# Side-chain replacements in a nanobody against a YrhB domain-containing protein

The target was a YrhB domain-containing protein from Alphaproteobacteria.

Target sequence, possibly a single domain: MLTQDDAVALAKQHVFRLDPDFVVYAEPIVSGDFGWVFGYESNEFLRTENSGDMLAGNAPLLVERQTGAIHTLGTASPVEFYVENYLRTGDPHSSDCD

Starting nanobody, numbered sequentially like the target: QVQLVESGGGLVRPGGSLRLSCAASGSTSGIFYYGWYRQAPGKQRELVARIFVGGTTKYADSVKGRFTISRDNAKNAVYLQMNSLKPEDTAVYYCNALNYDYGPSVYWGQGTQVTVSS

The two are predicted to dock like this:
């Protein structure tokens, strides 16, 4: 079982491997028994907050509370859509209907 | 799309108070944070205060203890209470928001002028 601080640390390691300039917001977008969803951006965007400095394709990351496993969500739907898919199927990108 | 409209700016003497408001409209359910920024002539825009969806707030050191950010979810409004105002607080104040639904997007208001002078 992870704490939120554990989850932030794992997310930071994950995005650092993508690019050392990437920074994770410590505040989750959403959380629950499943774990946490975090957003991340470049240091440049954090400094300028210009839309032109935002990362492309930087979907939020779901970190599982029990395992620390990281799932990359998507950018084509609300964050809630991907979380609900994960809760239902274990796959944030599931297209199964209920 | 999110639209942000600031109001409440004006002229005030040092030591006075103002309350800025930011009305949010459009697709606001995915907003991760709202922020207040300011830009004085000839200076870079700087963060003043931020409030996250979970309620956590952050402040620039220069305004801690004097400014308070808050939100009213029922009214889709964000506020900046500014007390003990100083001439150094003179700037255009902007509201912004970051939304993660359909990918991350940042939105800005048009700004409202705050002038603190004796």
């Amino acid at each position: 079982m992870l704490t939120q601080d554990d989850a932030v640390a794992l997310a930071k390691q994950h995005v650092f491997r993508l690019d050392p300039d990437f920074v994770v917001y410590a505040e989750p977008i959403v959380s629950g028994d499943f774990g946490w969803v975090f957003g991340y951006e470049s240091n440049e965007f954090l400094r300028t907050e210009n839309s032109g400095d935002m990362l492309a394709g930087n979907a939020p990351l779901l970190v599982e509370r029990q395992t620390g496993a990281i799932h990359t969500l998507g950018t084509a739907s609300p964050v809630e859509f991907y979380v609900e898919n994960y809760l239902r199927t274990g796959d944030p990108h599931s297209s199964d209907c209920d | 799309q999110v639209q942000l409209v600031e109001s409440g700016g004006g002229l005030v003497r040092p030591g006075g108070s103002l309350r800025l408001s930011c009305a949010a409209s459009g697709s606001t359910s995915g907003i991760f944070y709202y922020g207040w920024y300011r830009q004085a002539p000839g200076k870079q825009r700087e963060l003043v205060a931020r409030i996250f969806v979970g309620g956590t707030t952050k402040y620039a050191d220069s305004v801690k203890g004097r400014f308070t950010i808050s939100r009213d979810n029922a009214k889709n409004a964000v506020y900046l209470q500014m007390n003990s105002l100083k001439p150094e607080d003179t700037a255009v104040y902007y509201c912004n928001a970051l939304n993660y639904d359909y990918g991350p997007s940042v939105y800005w208001g048009q700004g409202t002028q705050v002038t603190v002078s004796s």

All structures and binding effects described here were predicted by computation, and none was measured in the laboratory.

## Y100L and S105V

The first mutant changed two residues in the binder's CDR3 loop. Tyr100 lay against target Ile29, Gly39 and Pro60 and hydrogen-bonded to the Tyr40 backbone, while Ser105 only grazed target Met54. Computed binding went down sharply, and the mutant could not be placed reliably on the target. Leucine may have filled the aromatic ring's site poorly, but the two replacements were not tested separately.

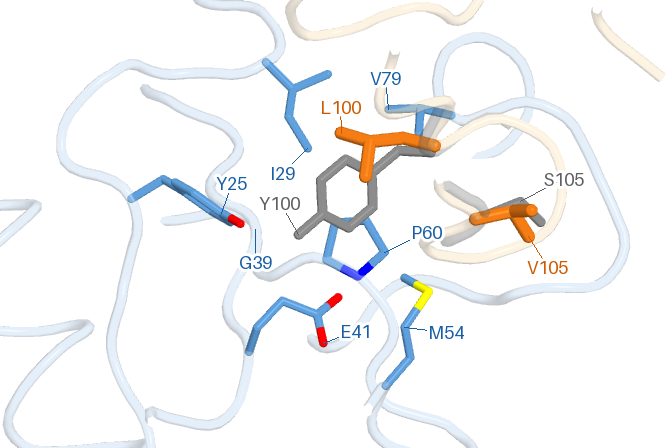
Y100L and S105V overlaid on the starting pose near Ile29, Gly39, Met54 and Pro60, with old side chains gray, new ones orange and target residues blue. Here and below, any dashes link polar atoms that lie close in one sampled model; a bond that most other predictions lack is treated as absent in the text.

## F32K

Phe32, in the binder's CDR1, rested on target Tyr25, Glu27 and Ile29. Its replacement by lysine gave a far poorer predicted binder with no dependable binding geometry. Although lysine could in principle pair with Glu27, the tyrosine and isoleucine probably called for a nonpolar partner.

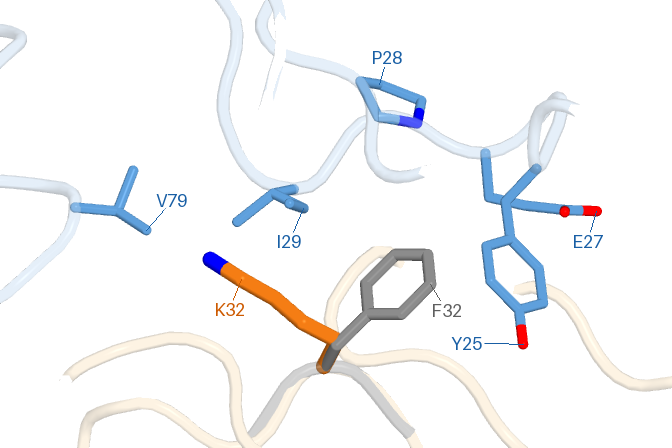
F32K overlaid on the starting pose, with target Tyr25, Glu27 and Ile29.

## Y100S and P104E

This mutant replaced binder Tyr100, which covered target Ile29, Gly39 and Pro60, and Pro104, which touched target Met54 and Asn58. The predicted effect was strongly negative, and the model settled on no trustworthy complex. Serine would leave most of the ring's space empty, and glutamate would bring a negative charge near target Glu41. Either could have been responsible.

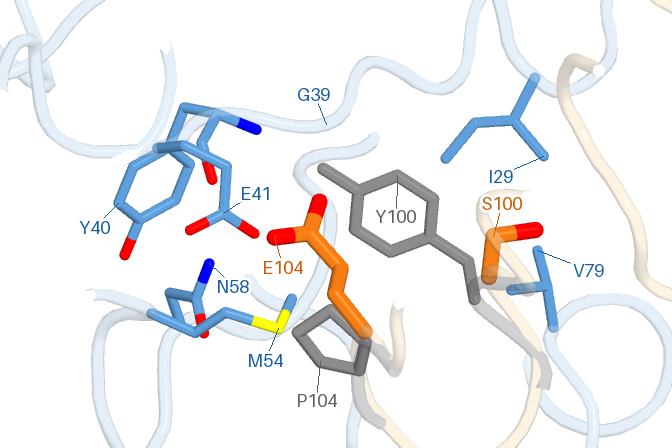
Y100S and P104E overlaid on the starting pose, with target Ile29, Gly39, Glu41, Met54 and Asn58.

## K58G

Lys58, in the binder's CDR2, formed a salt bridge with target Glu27. With glycine there, computed binding was essentially unchanged, and the starting sequence remained the working design. Gly58 made no consistent contact, while binder Thr56 switched from packing against Glu27 to hydrogen-bonding with it. The salt bridge appeared dispensable, perhaps because Thr56 compensated.

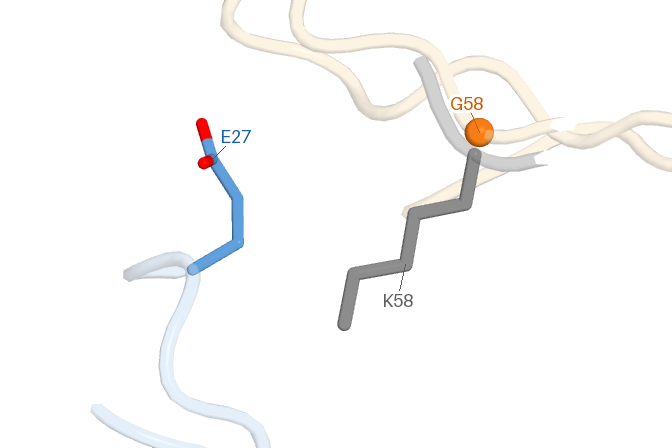
K58G beside target Glu27.

## Y100F and D101N

Binder Tyr100, hydrogen-bonded to the target's Tyr40 backbone, lost its hydroxyl in this mutant. Its neighbor Asp101, which touched target Pro78 and bonded to the Val79 backbone, lost its charge. The modelled interface improved, and both replacements entered the working design.

Phe100 gave up the hydrogen bond but kept Ile29, Gly39 and Pro60 and also reached target Tyr25. Asn101 reproduced the aspartate's contacts, and binder Leu98 shifted from target Tyr25 to Phe45. A wholly nonpolar ring may have suited this largely hydrophobic site, although the paired change did not establish that.

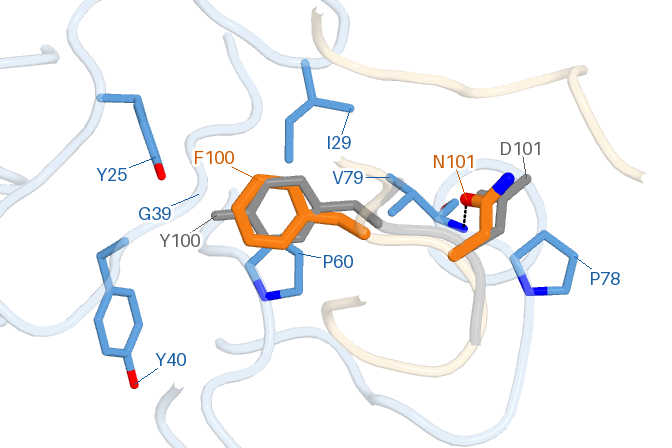
Y100F and D101N among target Tyr25, Ile29, Tyr40, Pro60, Pro78 and Val79.

## G103Y

Gly103, in the binder's CDR3, made a backbone-to-backbone hydrogen bond with target Thr75. Tyrosine at this position was computed to be highly unfavorable. The bond survived and the new ring met target Ala76, but binder Pro104 moved from target Asn58 to Thr75. That shift suggested that the loop needed glycine's small size or conformational freedom.

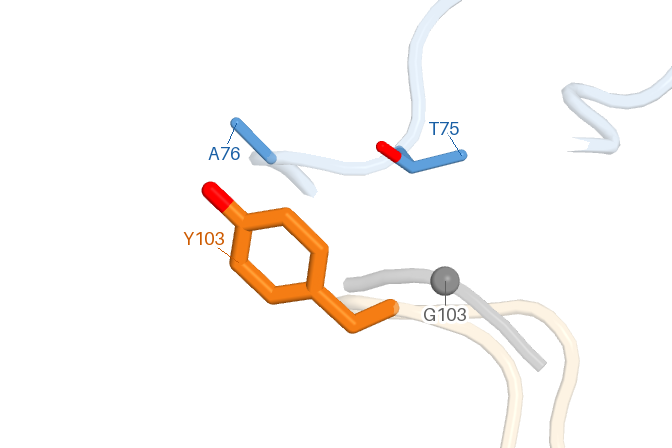
G103Y next to target Thr75 and Ala76.

## V53K

Val53, in the binder's CDR2, sat against target Ile29. When it became lysine, the modelled interface deteriorated markedly. Lys53 made only marginal contact with Ile29, so a compact hydrophobic contact had probably been traded for a flexible, charged side chain better suited to solvent.

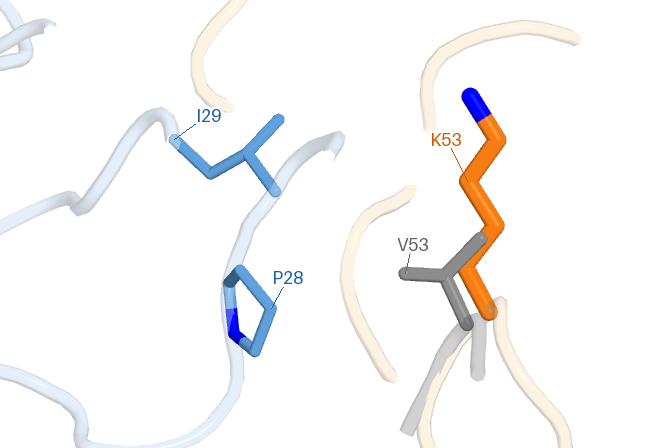
V53K with target Pro28 and Ile29.

## F32I

Here isoleucine replaced binder Phe32, the ring spanning target Tyr25, Glu27 and Ile29. The mutant was a better predicted binder and became the working design.

Ile32 kept Tyr25 and Ile29 and no longer touched Glu27. Binder Phe52 and Leu98 gained contact with Tyr25, and binder Ser29 hydrogen-bonded to target Glu80. Leu98 left target Phe45, binder Val106 left target Ser51, and framework Trp108 lost its bond to the target's Glu49 backbone. Unlike lysine, isoleucine preserved the site's nonpolar character, and its smaller size may have let neighboring residues close around Tyr25.

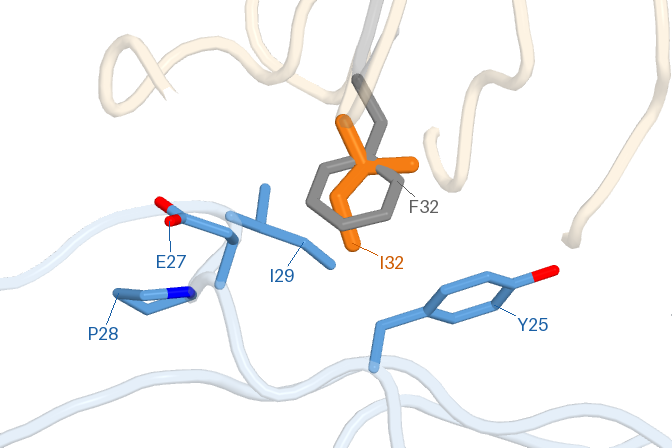
F32I facing target Tyr25, Glu27 and Ile29.

## Y102T

Tyr102, in the binder's CDR3, ran along target Ala76, Ser77 and Pro78, and its backbone hydrogen-bonded to that of Ser77. Computed binding fell steeply with threonine, leaving the binder's placement uncertain. Threonine could have made the same backbone bond, so the loss of the broad aromatic surface was the likelier cause.

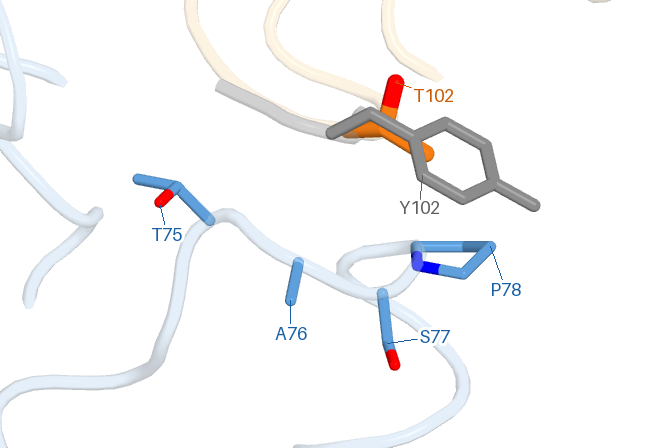
Y102T along target Ala76, Ser77 and Pro78.

## N101D

This replacement returned binder position 101 to aspartate from an asparagine that touched target Pro78 and bonded to the Val79 backbone. The predicted effect was positive, and Asp101 was carried forward.

Its own contacts matched those of asparagine. Binder Ser29, however, exchanged its earlier bond to target Glu80 for bonds to the Val79 and Glu80 backbone, and it packed against Glu80. A carboxylate may have been the stronger acceptor for the backbone amide of Val79. The result also pointed to Y100F as the useful half of the earlier pair, though Ile32 had been introduced in between.

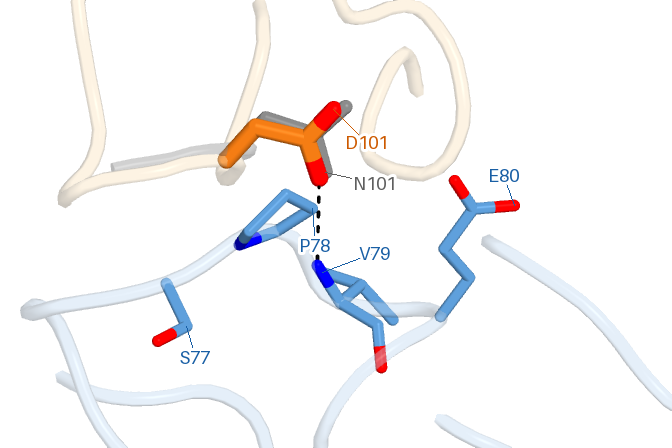
N101D near target Pro78, Val79 and Glu80.

## F100Y and P104Q

In the working design, binder Phe100 contacted target Ile29, Gly39 and Pro60, and Pro104 contacted target Asn58. Replacing them with tyrosine and glutamine was computed to be very unfavorable.

Tyr100 regained the bond to the Tyr40 backbone. Gln104 hydrogen-bonded to target Glu41, Asn58 and the Leu55 backbone and lay against Met54, while binder Val106 lost target Phe45. The added bonds may not have repaid the cost of shedding water from polar groups and giving up proline's rigidity, but neither replacement could be blamed alone.

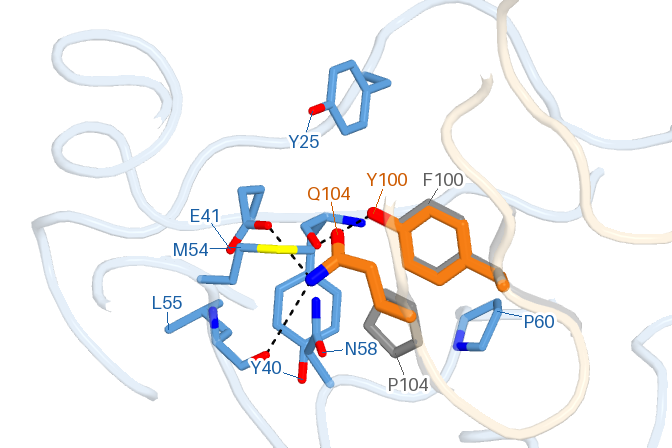
F100Y and P104Q with target Tyr40, Glu41, Met54, Leu55, Asn58 and Pro60.

## D101F

Binder Asp101, adjoining target Pro78 and bonded to the Val79 backbone, was replaced by phenylalanine. The mutant was a much poorer predicted binder and lacked a credible docked position. Unlike aspartate and asparagine, phenylalanine has no side-chain oxygen to accept a hydrogen bond, and its bulk may also have crowded the target loop.

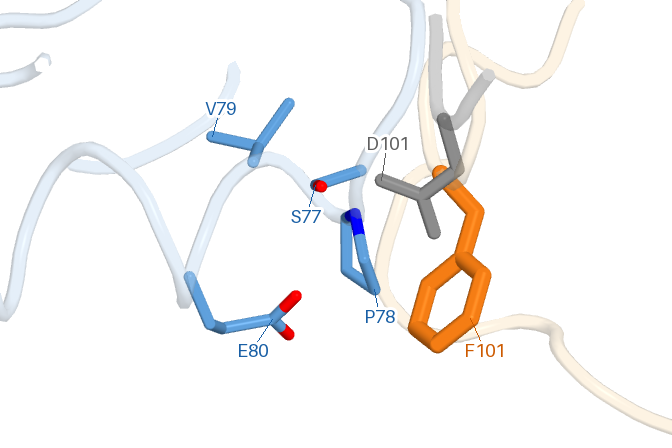
D101F beside target Ser77, Pro78, Val79 and Glu80.

## F100I

Isoleucine took the place of binder Phe100, whose ring met target Ile29, Gly39 and Pro60. Computed binding dropped a long way, and no reliable arrangement of the two proteins emerged. Hydrophobicity alone was apparently insufficient: a flat ring probably fitted over the glycine and proline as a branched chain could not. This agreed with the earlier leucine and serine mutants, although each carried a second change.

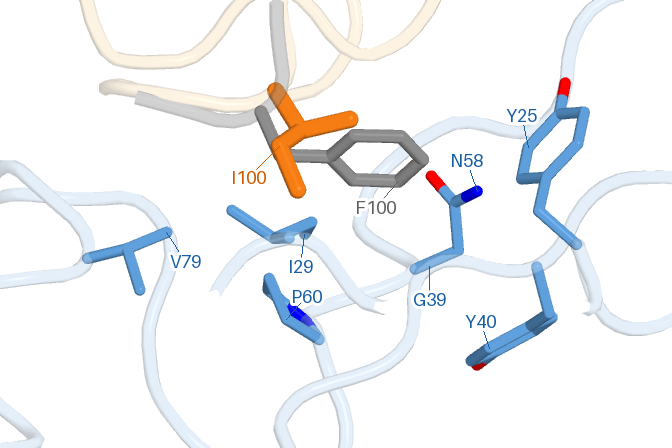
F100I among target Tyr25, Ile29, Gly39 and Pro60.

## F52R and D101F

This mutant altered Phe52, in the binder's CDR2, which lay against target Tyr25 and Glu27, together with Asp101, the partner of target Pro78 and Val79. The predicted effect was heavily negative, with the complex left unresolved. D101F had done as much by itself, so the result said little about arginine at position 52.

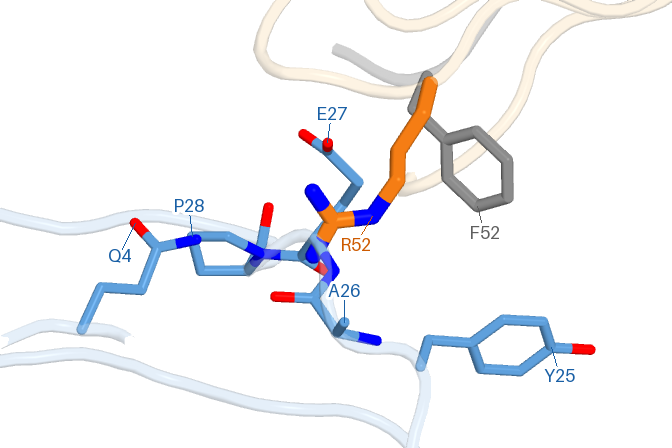
F52R overlaid on the working design's pose, with target Tyr25, Ala26, Glu27 and Pro28.

## G54Y and D101W

Large aromatic residues replaced binder Gly54, which only brushed target Glu27 from CDR2, and Asp101, which engaged target Pro78 and Val79. The pair was computed to be strongly unfavorable and yielded no convincing binding mode. Tryptophan probably shared phenylalanine's drawbacks at position 101, while the effect of Tyr54 remained unknown.

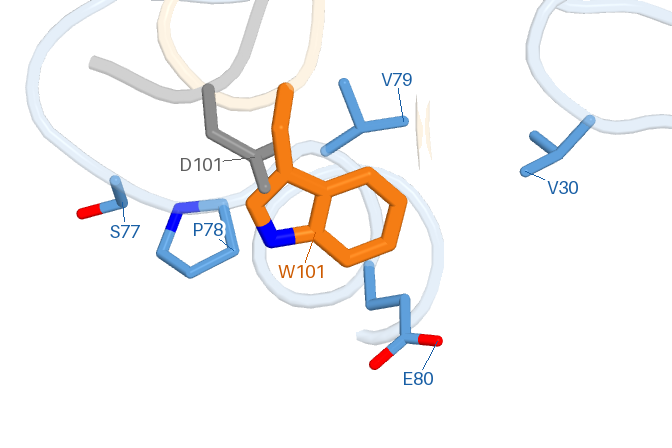
D101W near target Pro78, Val79 and Glu80.

## F52I and V106L

Binder Phe52 contacted target Tyr25 and Glu27, and Val106, in CDR3, contacted target Phe45 and Met54. With isoleucine and leucine in their places, the modelled interface deteriorated greatly. Ile52 kept only Glu27 and Leu106 only Phe45. Binder Tyr33 also lost Tyr25, and Thr56 no longer packed against Glu27. Both replacements were hydrophobic, so a poorer fit in shape seemed likely, though their shares could not be separated.

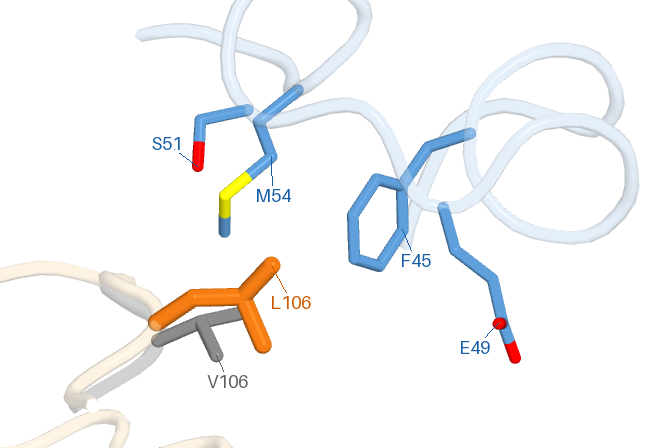
V106L with target Phe45, Glu49, Ser51 and Met54.

## Y102N

Asparagine replaced binder Tyr102, which covered target Ala76 to Pro78 and paired with the Ser77 backbone. Computed binding went down drastically, and the model could not position the mutant with confidence. As with threonine, a small polar side chain seemed unable to stand in for the ring along this loop.

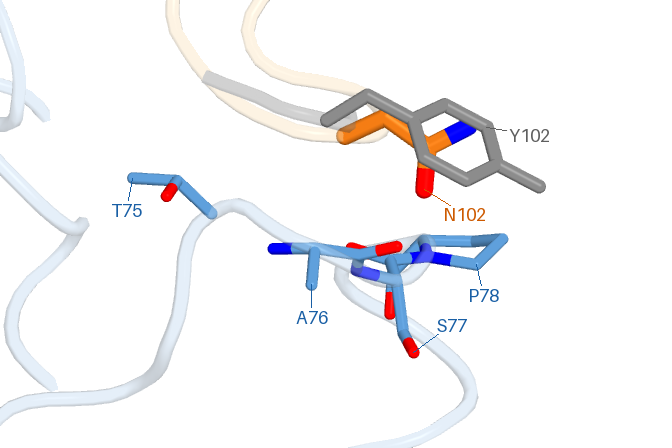
Y102N along target Thr75, Ala76, Ser77 and Pro78.

## P104R

Binder Pro104, in contact with target Asn58, was changed to arginine. The predicted effect was negative, and the replacement was not kept. Arg104 formed a salt bridge with target Glu41 and lay against Met54 and Leu55, but lost Asn58. These seemingly attractive contacts did not explain the outcome; proline's restraint on the CDR3 backbone may have been worth more.

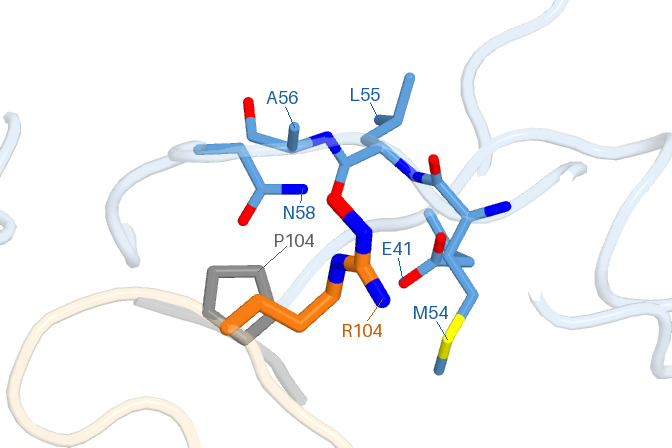
P104R among target Glu41, Met54, Leu55 and Asn58.

## P104L

Leucine was also tested in place of binder Pro104, the neighbor of target Asn58. This gave a poorer predicted binder than the working design. Leu104 kept Asn58 and added Met54, and binder Phe100 reached target Tyr25, but binder Val106 lost target Phe45. Since charged and nonpolar replacements both fell short, proline probably contributed by shaping the loop.

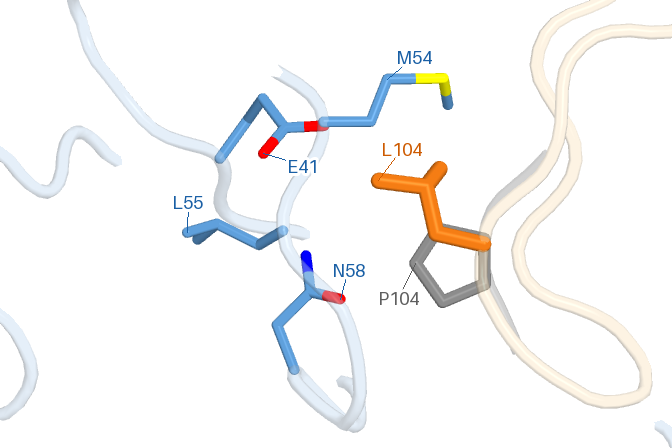
P104L with target Met54, Leu55 and Asn58.

## The final design

The best design overall was the one obtained with N101D. It differed from the start only by F32I and Y100F, yet it was a far better predicted binder, and its interface was modelled with confidence.

Final sequence: QVQLVESGGGLVRPGGSLRLSCAASGSTSGIIYYGWYRQAPGKQRELVARIFVGGTTKYADSVKGRFTISRDNAKNAVYLQMNSLKPEDTAVYYCNALNFDYGPSVYWGQGTQVTVSS

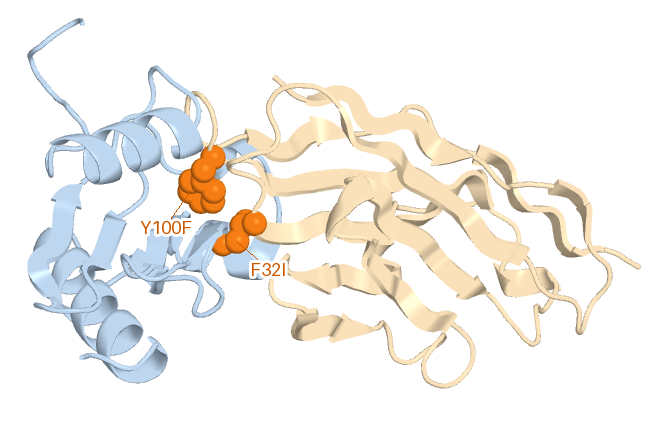
The final complex, with the target pale blue, the binder pale orange and the side chains that differ from the start as orange spheres.

## What the predictions favored

The predictions favored nonpolar side chains of the right shape around target Tyr25, Ile29, Gly39 and Pro60. This meant isoleucine at binder position 32, valine at 53 and an aromatic ring at 100, probably best as phenylalanine. Binder Tyr33, Phe52 and Leu98 completed the cover over Tyr25, and Val106 met target Phe45 and Met54. Binder Tyr37 and Arg50 bonded to target Glu49 but were never varied.

Along the target loop from Thr75 to Glu80, the predictions favored a small hydrogen-bond acceptor at binder position 101, preferably aspartate, followed by tyrosine at 102, glycine at 103 and proline at 104.

The replacements to avoid, on these predictions, were lysine at 32 or 53, non-aromatic residues at 100, small polar ones at 102, and bulky rings at 101 or 103. Salt bridges were a poor guide to computed binding: removing the one to target Glu27 made little difference, and adding one to Glu41 did not make up for losing Pro104.